# Side-chain swaps in a nanobody against a DUF1488 family protein

The target, a DUF1488 family protein from Hyphomicrobiales (possibly one domain of it): MSLSFPNQSRSYEEAGKRIRFIGHDGMFEIPFFAGSDLFPGVTSEAGYLRAFDDARVSVYKAARRAYSAGRKPVYVLTRVDFG

The starting nanobody: EVQLVESGGGLVQPGGSLTLSCAASGSLSKIFQVAWYRQAPGKKRELVAGISKSGSTLYMDSVKGRFTISRDNAKNSVYLQMNSLRAEDTAVYYCTAVYIDTGYGDHTIYWGQGTLVTVSS

In silico complex, binder last:
Amino acid sequence: MSLSFPNQSRSYEEAGKRIRFIGHDGMFEIPFFAGSDLFPGVTSEAGYLRAFDDARVSVYKAARRAYSAGRKPVYVLTRVDFG
Amino acid sequence: EVQLVESGGGLVQPGGSLTLSCAASGSLSKIFQVAWYRQAPGKKRELVAGISKSGSTLYMDSVKGRFTISRDNAKNSVYLQMNSLRAEDTAVYYCTAVYIDTGYGDHTIYWGQGTLVTVSS
Repeated sequence: MSLSFPNQSRSYEEAGKRIRFIGHDGMFEIPFFAGSDLFPGVTSEAGYLRAFDDARVSVYKAARRAYSAGRKPVYVLTRVDFG
Repeated sequence: EVQLVESGGGLVQPGGSLTLSCAASGSLSKIFQVAWYRQAPGKKRELVAGISKSGSTLYMDSVKGRFTISRDNAKNSVYLQMNSLRAEDTAVYYCTAVYIDTGYGDHTIYWGQGTLVTVSS
């Protein structure tokens, strides 16, 4: 089993100040959030989305690491997950 | 405010079958996904099977071909059919539901109380 990201959509969630994105294990959707603390110096929704897009390789690598460390109902990525 | 109540656990011989039920007090149609986890004494809780809002399923390798997760939206329930049970399937089984609030960037994880499955000769 392996985590993939065929759907590259993402959304910014202002109240939580984090970006939601979806990974896949086969057809099963795995929900991920990336906290705004991963993108220091950014203050706008468009800025966070741009920062996420620029860091996508690193974000997906952290997501794969978190997923392989254990199965959870939801994954909330923080700086610890980036090593 | 979704409350989850598991039932259907019990003592069964190796090779036997059980059906676990997870009844929800709120509508499962808005729930992002429902899953069964299990925890054996002295071990970490592990995923067994999950079913998404769209009906996609996921199974851990050790239960593939033996267990089937399904849901019945009319009854607000999720089921785990467990066949060909083995001693290593002995555990407390927990139902969990994930709600994701797309408007507020938040999520809620609901857990049931657990139901014990013992596989012993």

The site lies mostly on the target's strands, where hydrophobic F28, P31 and F33 mix with charged E13, R18, R20, D25 and E29. Target loops add M27, A15, G16 and the stretch from R71 to V74. Numbering is sequential along each chain and follows no antibody scheme.

All structures and changes in binding described here are computed predictions, not measurements. Each candidate is built on the template, meaning the best design so far, and compared with it. Swaps are always in the nanobody.

## S56H and Y104R

In CDR2, S56 rests against target M27 and hydrogen-bonds to its backbone, while Y104 in CDR3 grazes target A15 and G16. What happens with histidine and arginine in their places?

Result: The candidate is predicted to bind better and becomes the template. H56 stays against M27 without the hydrogen bond, and R104 adds a light touch on target E13. Attraction between these opposite charges may help, but neither swap is tested alone.

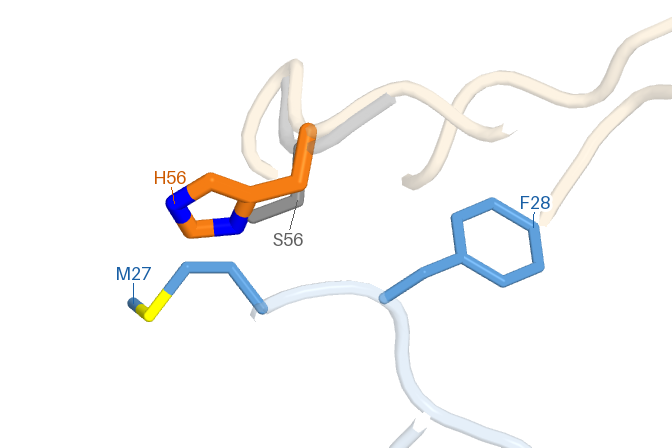
S56H beside target M27 and F28, with the old side chain gray, the new one orange and target residues blue. In every panel, a dashed line is a polar contact in that particular model; some don't hold up in repeat predictions, and the text doesn't count them.

## H56Y and T57Y

H56 lies against target M27, and its neighbor T57 only brushes target F28. How does a pair of tyrosines fare?

Result: Predicted binding is about the same, so the template stays. The tyrosines meet the same partners as before, suggesting that their rings find little extra surface to cover. Nanobody S52 and S54 gain hydrogen bonds to target E29, with no net benefit.

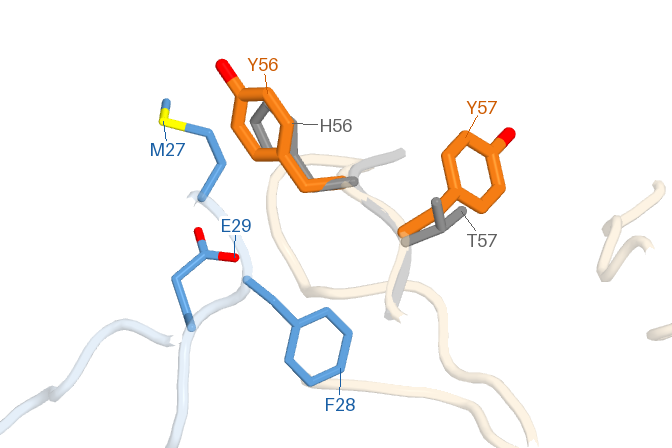
H56Y and T57Y with target M27, F28 and E29.

## Q33V and H107F

Q33 in CDR1 leans on target F28 and hydrogen-bonds to the backbone of E29. H107 in CDR3 hydrogen-bonds to target R18 and contacts F33 and V74. What if they become valine and phenylalanine?

Result: This pair is predicted to bind much worse, and the nanobody cannot be placed reliably on the target. Neither new side chain can form the old hydrogen bonds, which is a plausible cause.

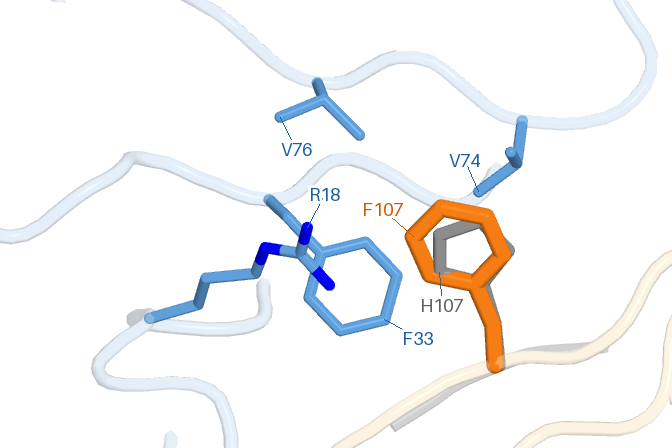
H107F among target R18, F33, V74 and V76.

## Q33Y and V98I

Q33 engages target F28 and E29, while V98 in CDR3 sits against target P73 and V74. What comes of enlarging both, to tyrosine and isoleucine?

Result: Predicted binding is far worse, with no dependable structure to inspect. The added bulk may crowd the interface, and tyrosine probably cannot reproduce glutamine's bond to the target backbone.

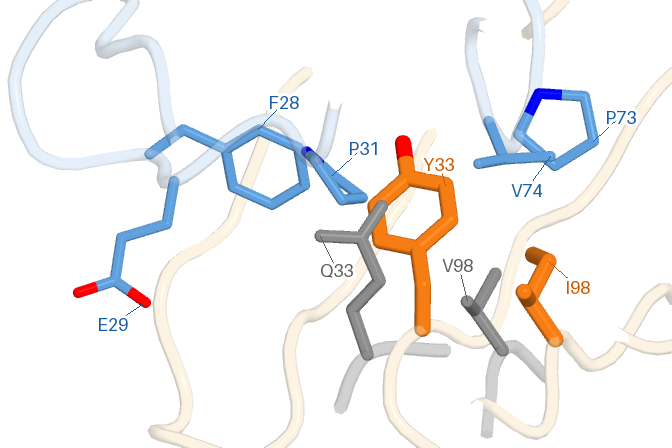
Q33Y and V98I with target F28, E29, P31, P73 and V74.

## Q33D and Y59N

Aspartate replaces Q33 at target F28 and E29, and asparagine replaces Y59, which skims target M1. How does the candidate compare?

Result: It is predicted to bind much worse, and its position on the target is uncertain. Aspartate is shorter than glutamine and would bring negative charge near E29, although losing the Y59 ring could also unsettle the nanobody itself.

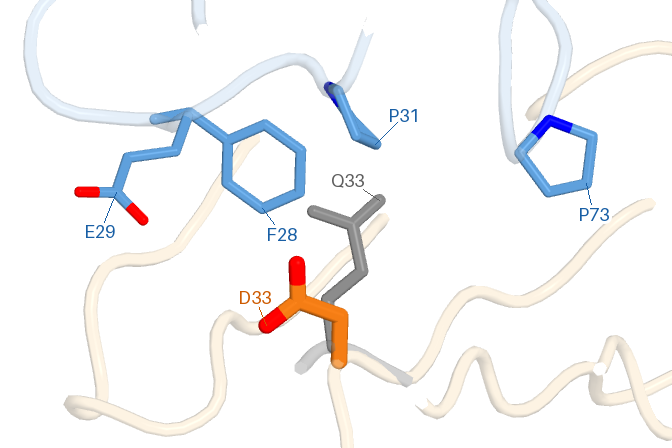
Q33D, laid onto the earlier design's pose, with target F28, E29, P31 and P73.

## L58Q and R104Y

L58 in CDR2 contacts target M1, D25 and F28, and R104 lightly touches target E13, A15 and G16. What do glutamine at 58 and a return to tyrosine at 104 do?

Result: The candidate is predicted to bind about as well as the template, which is retained. Q58 keeps the F28 contact and hydrogen-bonds to target D25, Y67 and R71. Y104 grazes only A15, and nanobody F32 loses contact with target E29. The new bonds may merely repay the cost of shedding water, or the swaps may offset each other.

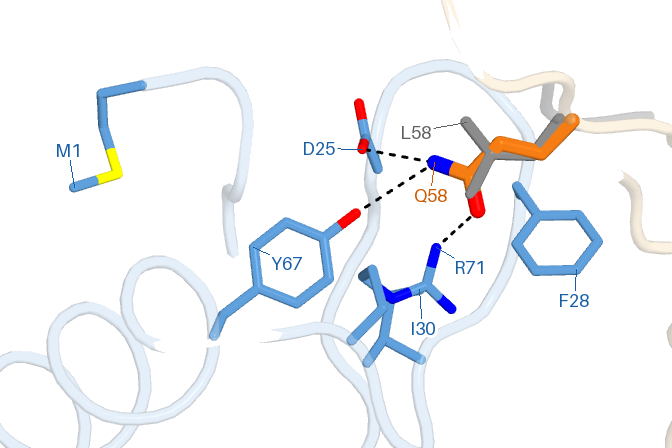
L58Q with target M1, D25, F28, I30, Y67 and R71.

## H56G and G103K

H56 rests on target M27, whereas G103 in CDR3 has no lasting contact with the target. What if the first loses its side chain and the second becomes lysine?

Result: Predicted binding is better, and both swaps enter the template. G56 just brushes target M27 and F28, as K103 does A15. Nanobody F32, S52 and I100 gain contacts with target I30, E29 and F33, respectively, while D106 loses its salt bridge to target R18 and W111 leaves target P73. With the new residues touching so little, the benefit may come from the loops settling differently.

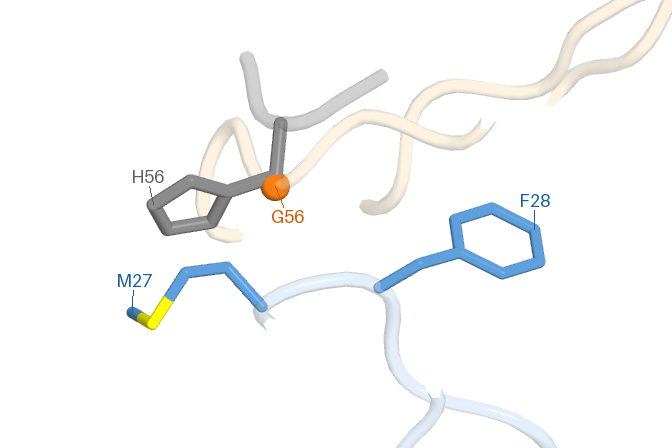
H56G next to target M27 and F28.

## G56M and G105A

G56 skims target M27 and F28, and the backbone of G105 in CDR3 hydrogen-bonds to target R18. What follows when these glycines become methionine and alanine?

Result: The candidate is predicted to bind far worse. M56 settles against M27 and F28, and A105 meets target E13, but the bond to R18 disappears. Nanobody F32 also loses target I22, E29 and I30. These losses probably outweigh the added contact, though either swap could be responsible.

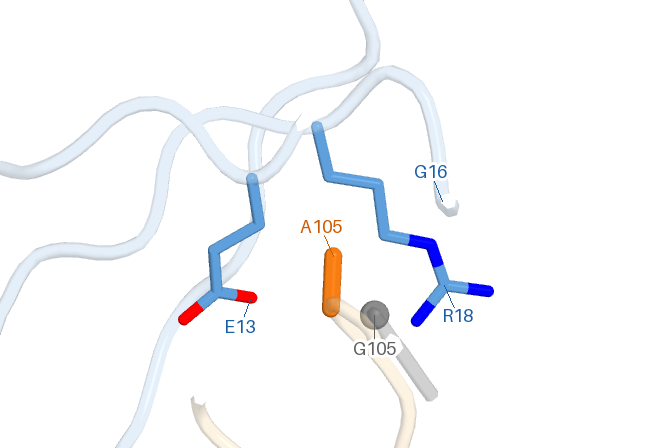
G105A with target E13, G16 and R18.

## Q33L and I100V

Q33 holds target F28 and the E29 backbone, while I100 in CDR3 spans target R20, P31 and F33. How do leucine and valine serve here?

Result: They are predicted to make binding worse. L33 contacts F28 and P31 without the hydrogen bond, and V100 reaches only R20. Nanobody S52 picks up a bond to the E29 backbone, but V98 loses target V74 and the D106 backbone loses a bond to target R18. Both the missing amide and the shorter reach at 100 may contribute.

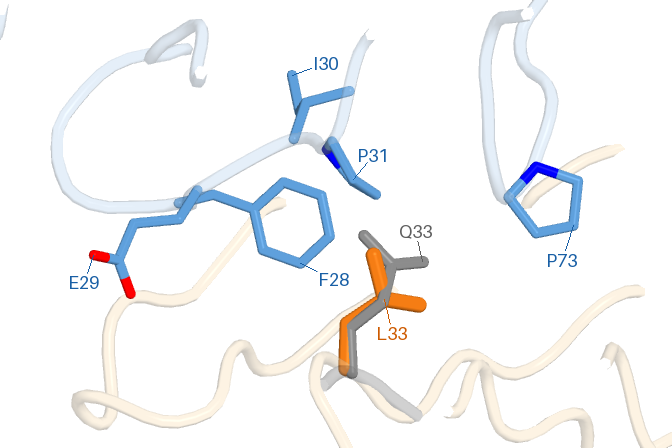
Q33L with target F28, E29, I30, P31 and P73.

## G56H and G105N

G56 still lies lightly on target M27 and F28, and G105 bonds through its backbone to target R18. What about histidine and asparagine at these positions?

Result: This candidate is predicted to bind better and takes over as template. H56 rests on M27. N105 hydrogen-bonds to target R20 and the backbones of S11 and R18, and nestles against E13, R20 and F33. Nanobody T102 now meets R20, and R104 contacts target A15 and forms a backbone-to-backbone bond with G16. Meanwhile, nanobody F32, S52 and I100 give up target I30, E29 and R20, respectively.

An amide can both donate and accept hydrogen bonds, so the N105 network is a likely explanation, although its effect is not separated from that of H56.

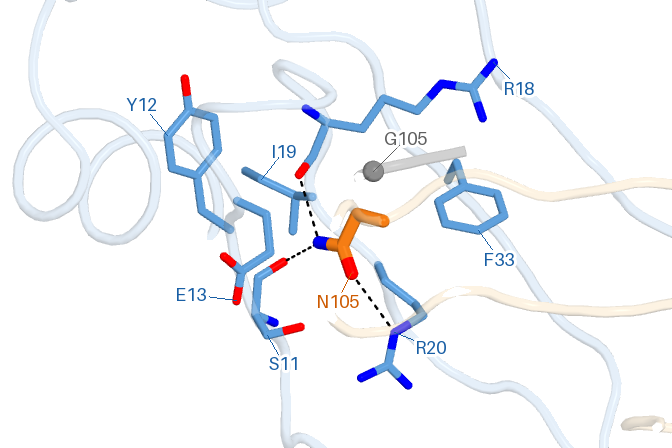
G105N amid target S11, Y12, E13, R18, I19, R20 and F33.

## F32S and G50N

F32 in CDR1 covers target E29 and P31, and G50 in CDR2 grazes target F28. What is the effect of serine and asparagine there?

Result: Much worse binding is predicted, and the nanobody shifts. S32 hydrogen-bonds to E29 and N50 presses on F28. Nanobody I100 and N105 find new partners, but L58 loses target D25, and V98 loses target P73 and V74. Removing the ring or filling the space at 50 may tip the nanobody out of place.

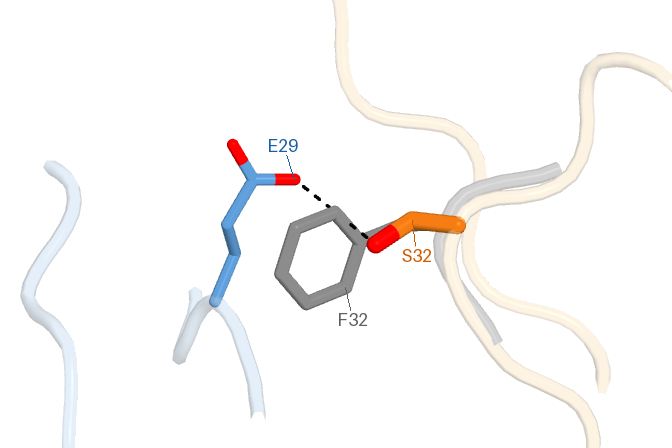
F32S near target E29, with the old binder laid onto the new pose.

## I51P and V98I

I51 in CDR2 has only a glancing contact with target F28, while V98 meets target P73 and V74. How do proline and isoleucine fare?

Result: The candidate is predicted to bind much worse, and no trustworthy complex emerges. Proline may distort the strand entering CDR2. Both candidates carrying V98I fare badly, which hints at crowding, but each has a second swap.

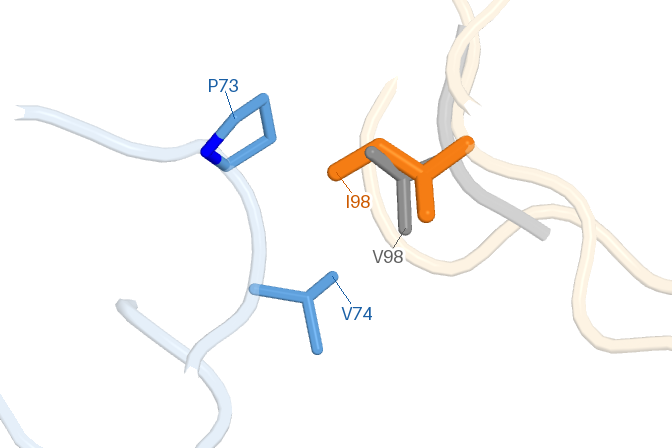
V98I beside target P73 and V74.

## F32V and G50M

Valine replaces F32 over target E29 and P31, and methionine replaces G50 at the edge of target F28. What does this nonpolar pair do?

Result: Predicted binding is far worse, and the nanobody moves. V32 keeps only E29, while M50 lies against F28. Despite new contacts from nanobody I100 and H107, L58 again loses target D25, and V98 loses target P73 and V74. The repeated pattern suggests that size matters more than polarity at one or both positions.

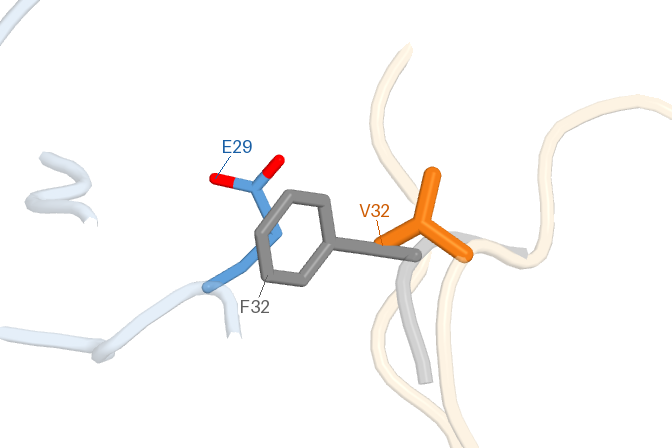
F32V near target E29, with the old binder laid onto the new pose.

## F32E and S52P

F32 lies over target E29 and P31, and S52 in CDR2 sits against target F28. What if they become glutamate and proline?

Result: This design is predicted to bind much worse, with a placement too uncertain to show contacts. Glutamate could repel E29, and proline could bend CDR2 away from F28.

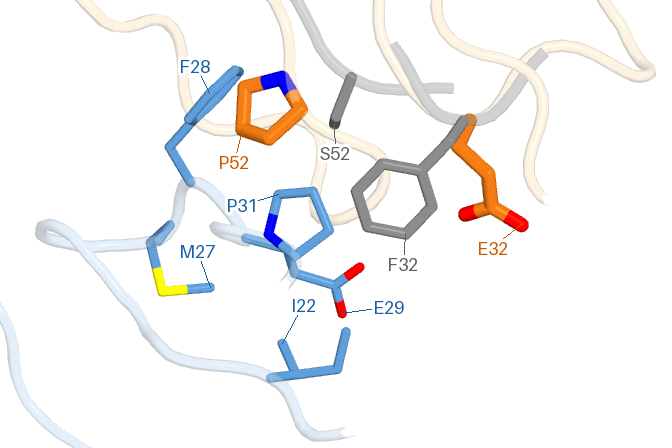
F32E and S52P, laid onto the earlier design's pose, with target I22, M27, F28, E29 and P31.

## F32R and Q33V

Together, F32 and Q33 cover target F28, E29 and P31. How does the interface respond to arginine and valine?

Result: Far worse binding is predicted, and no reliable arrangement is found. Arginine could in principle pair with E29, but that apparently cannot make up for losing both the ring and the amide.

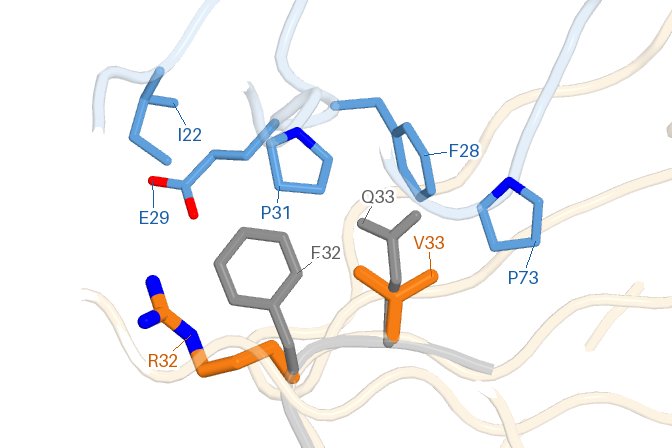
Q33V and F32R, laid onto the earlier design's pose, with target I22, F28, E29, P31 and P73.

## F32W and D106Y

F32 contacts target E29 and P31, while D106 in CDR3 brushes target R18 and F33. What do the larger tryptophan and tyrosine bring?

Result: The candidate is predicted to bind worse. W32 keeps P31 and trades E29 for target I22. Y106 hydrogen-bonds to the backbone of target A15 and rests on G16. These contacts do not explain the decline.

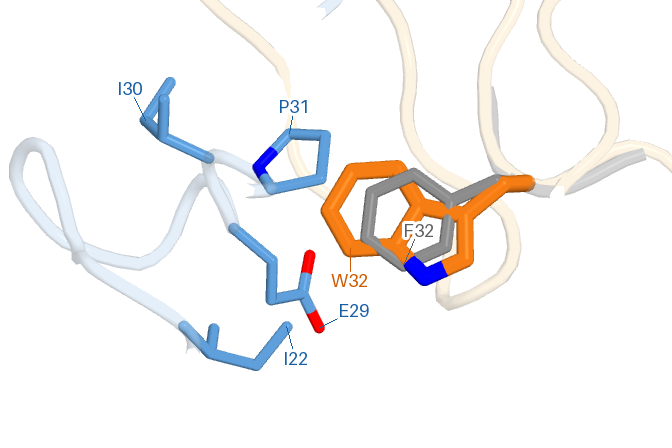
F32W with target I22, E29, I30 and P31.

## The final design and what the target wants

The best design overall is the template formed by G56H and G105N. It differs from the start by S56H, G103K, Y104R and G105N, and is predicted to bind far better, with moderate confidence in the modelled interface.

Its sequence: EVQLVESGGGLVQPGGSLTLSCAASGSLSKIFQVAWYRQAPGKKRELVAGISKSGHTLYMDSVKGRFTISRDNAKNSVYLQMNSLRAEDTAVYYCTAVYIDTKRNDHTIYWGQGTLVTVSS

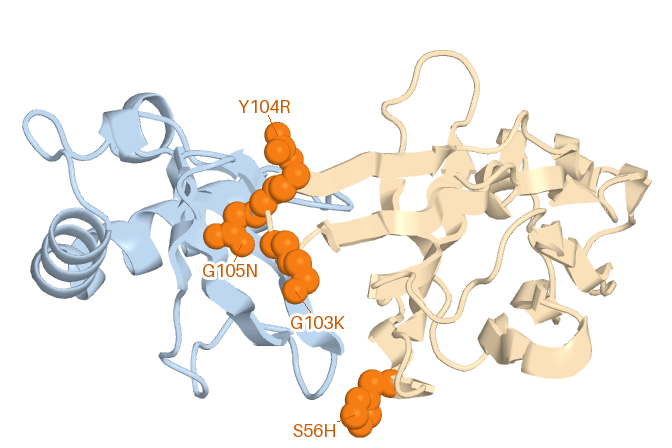
The whole final complex, with the target pale blue, the nanobody pale orange and side chains that differ from the start as orange spheres.

Because the swaps come in pairs, preferences at single positions are inferences. In CDR1, the predictions favor phenylalanine at 32 over target P31, and glutamine at 33 to lie on target F28 while bonding to the E29 backbone. Every candidate that alters either is predicted to bind worse.

In CDR3, they favor asparagine at 105 to bond with target S11, R18 and R20. They also support keeping H107 against R18, the full reach of I100 at P31, and compact, hydrophobic V98 against target P73 and V74.

Nanobody positions 56 to 58 and 104 appear more tolerant, with histidine and glycine at 56 each featuring in improved candidates. The predictions argue against proline at 51 or 52, and against shrinking F32 while enlarging G50. They favor added hydrogen bonds only where the existing fit around target F28, P31 and P73 survives.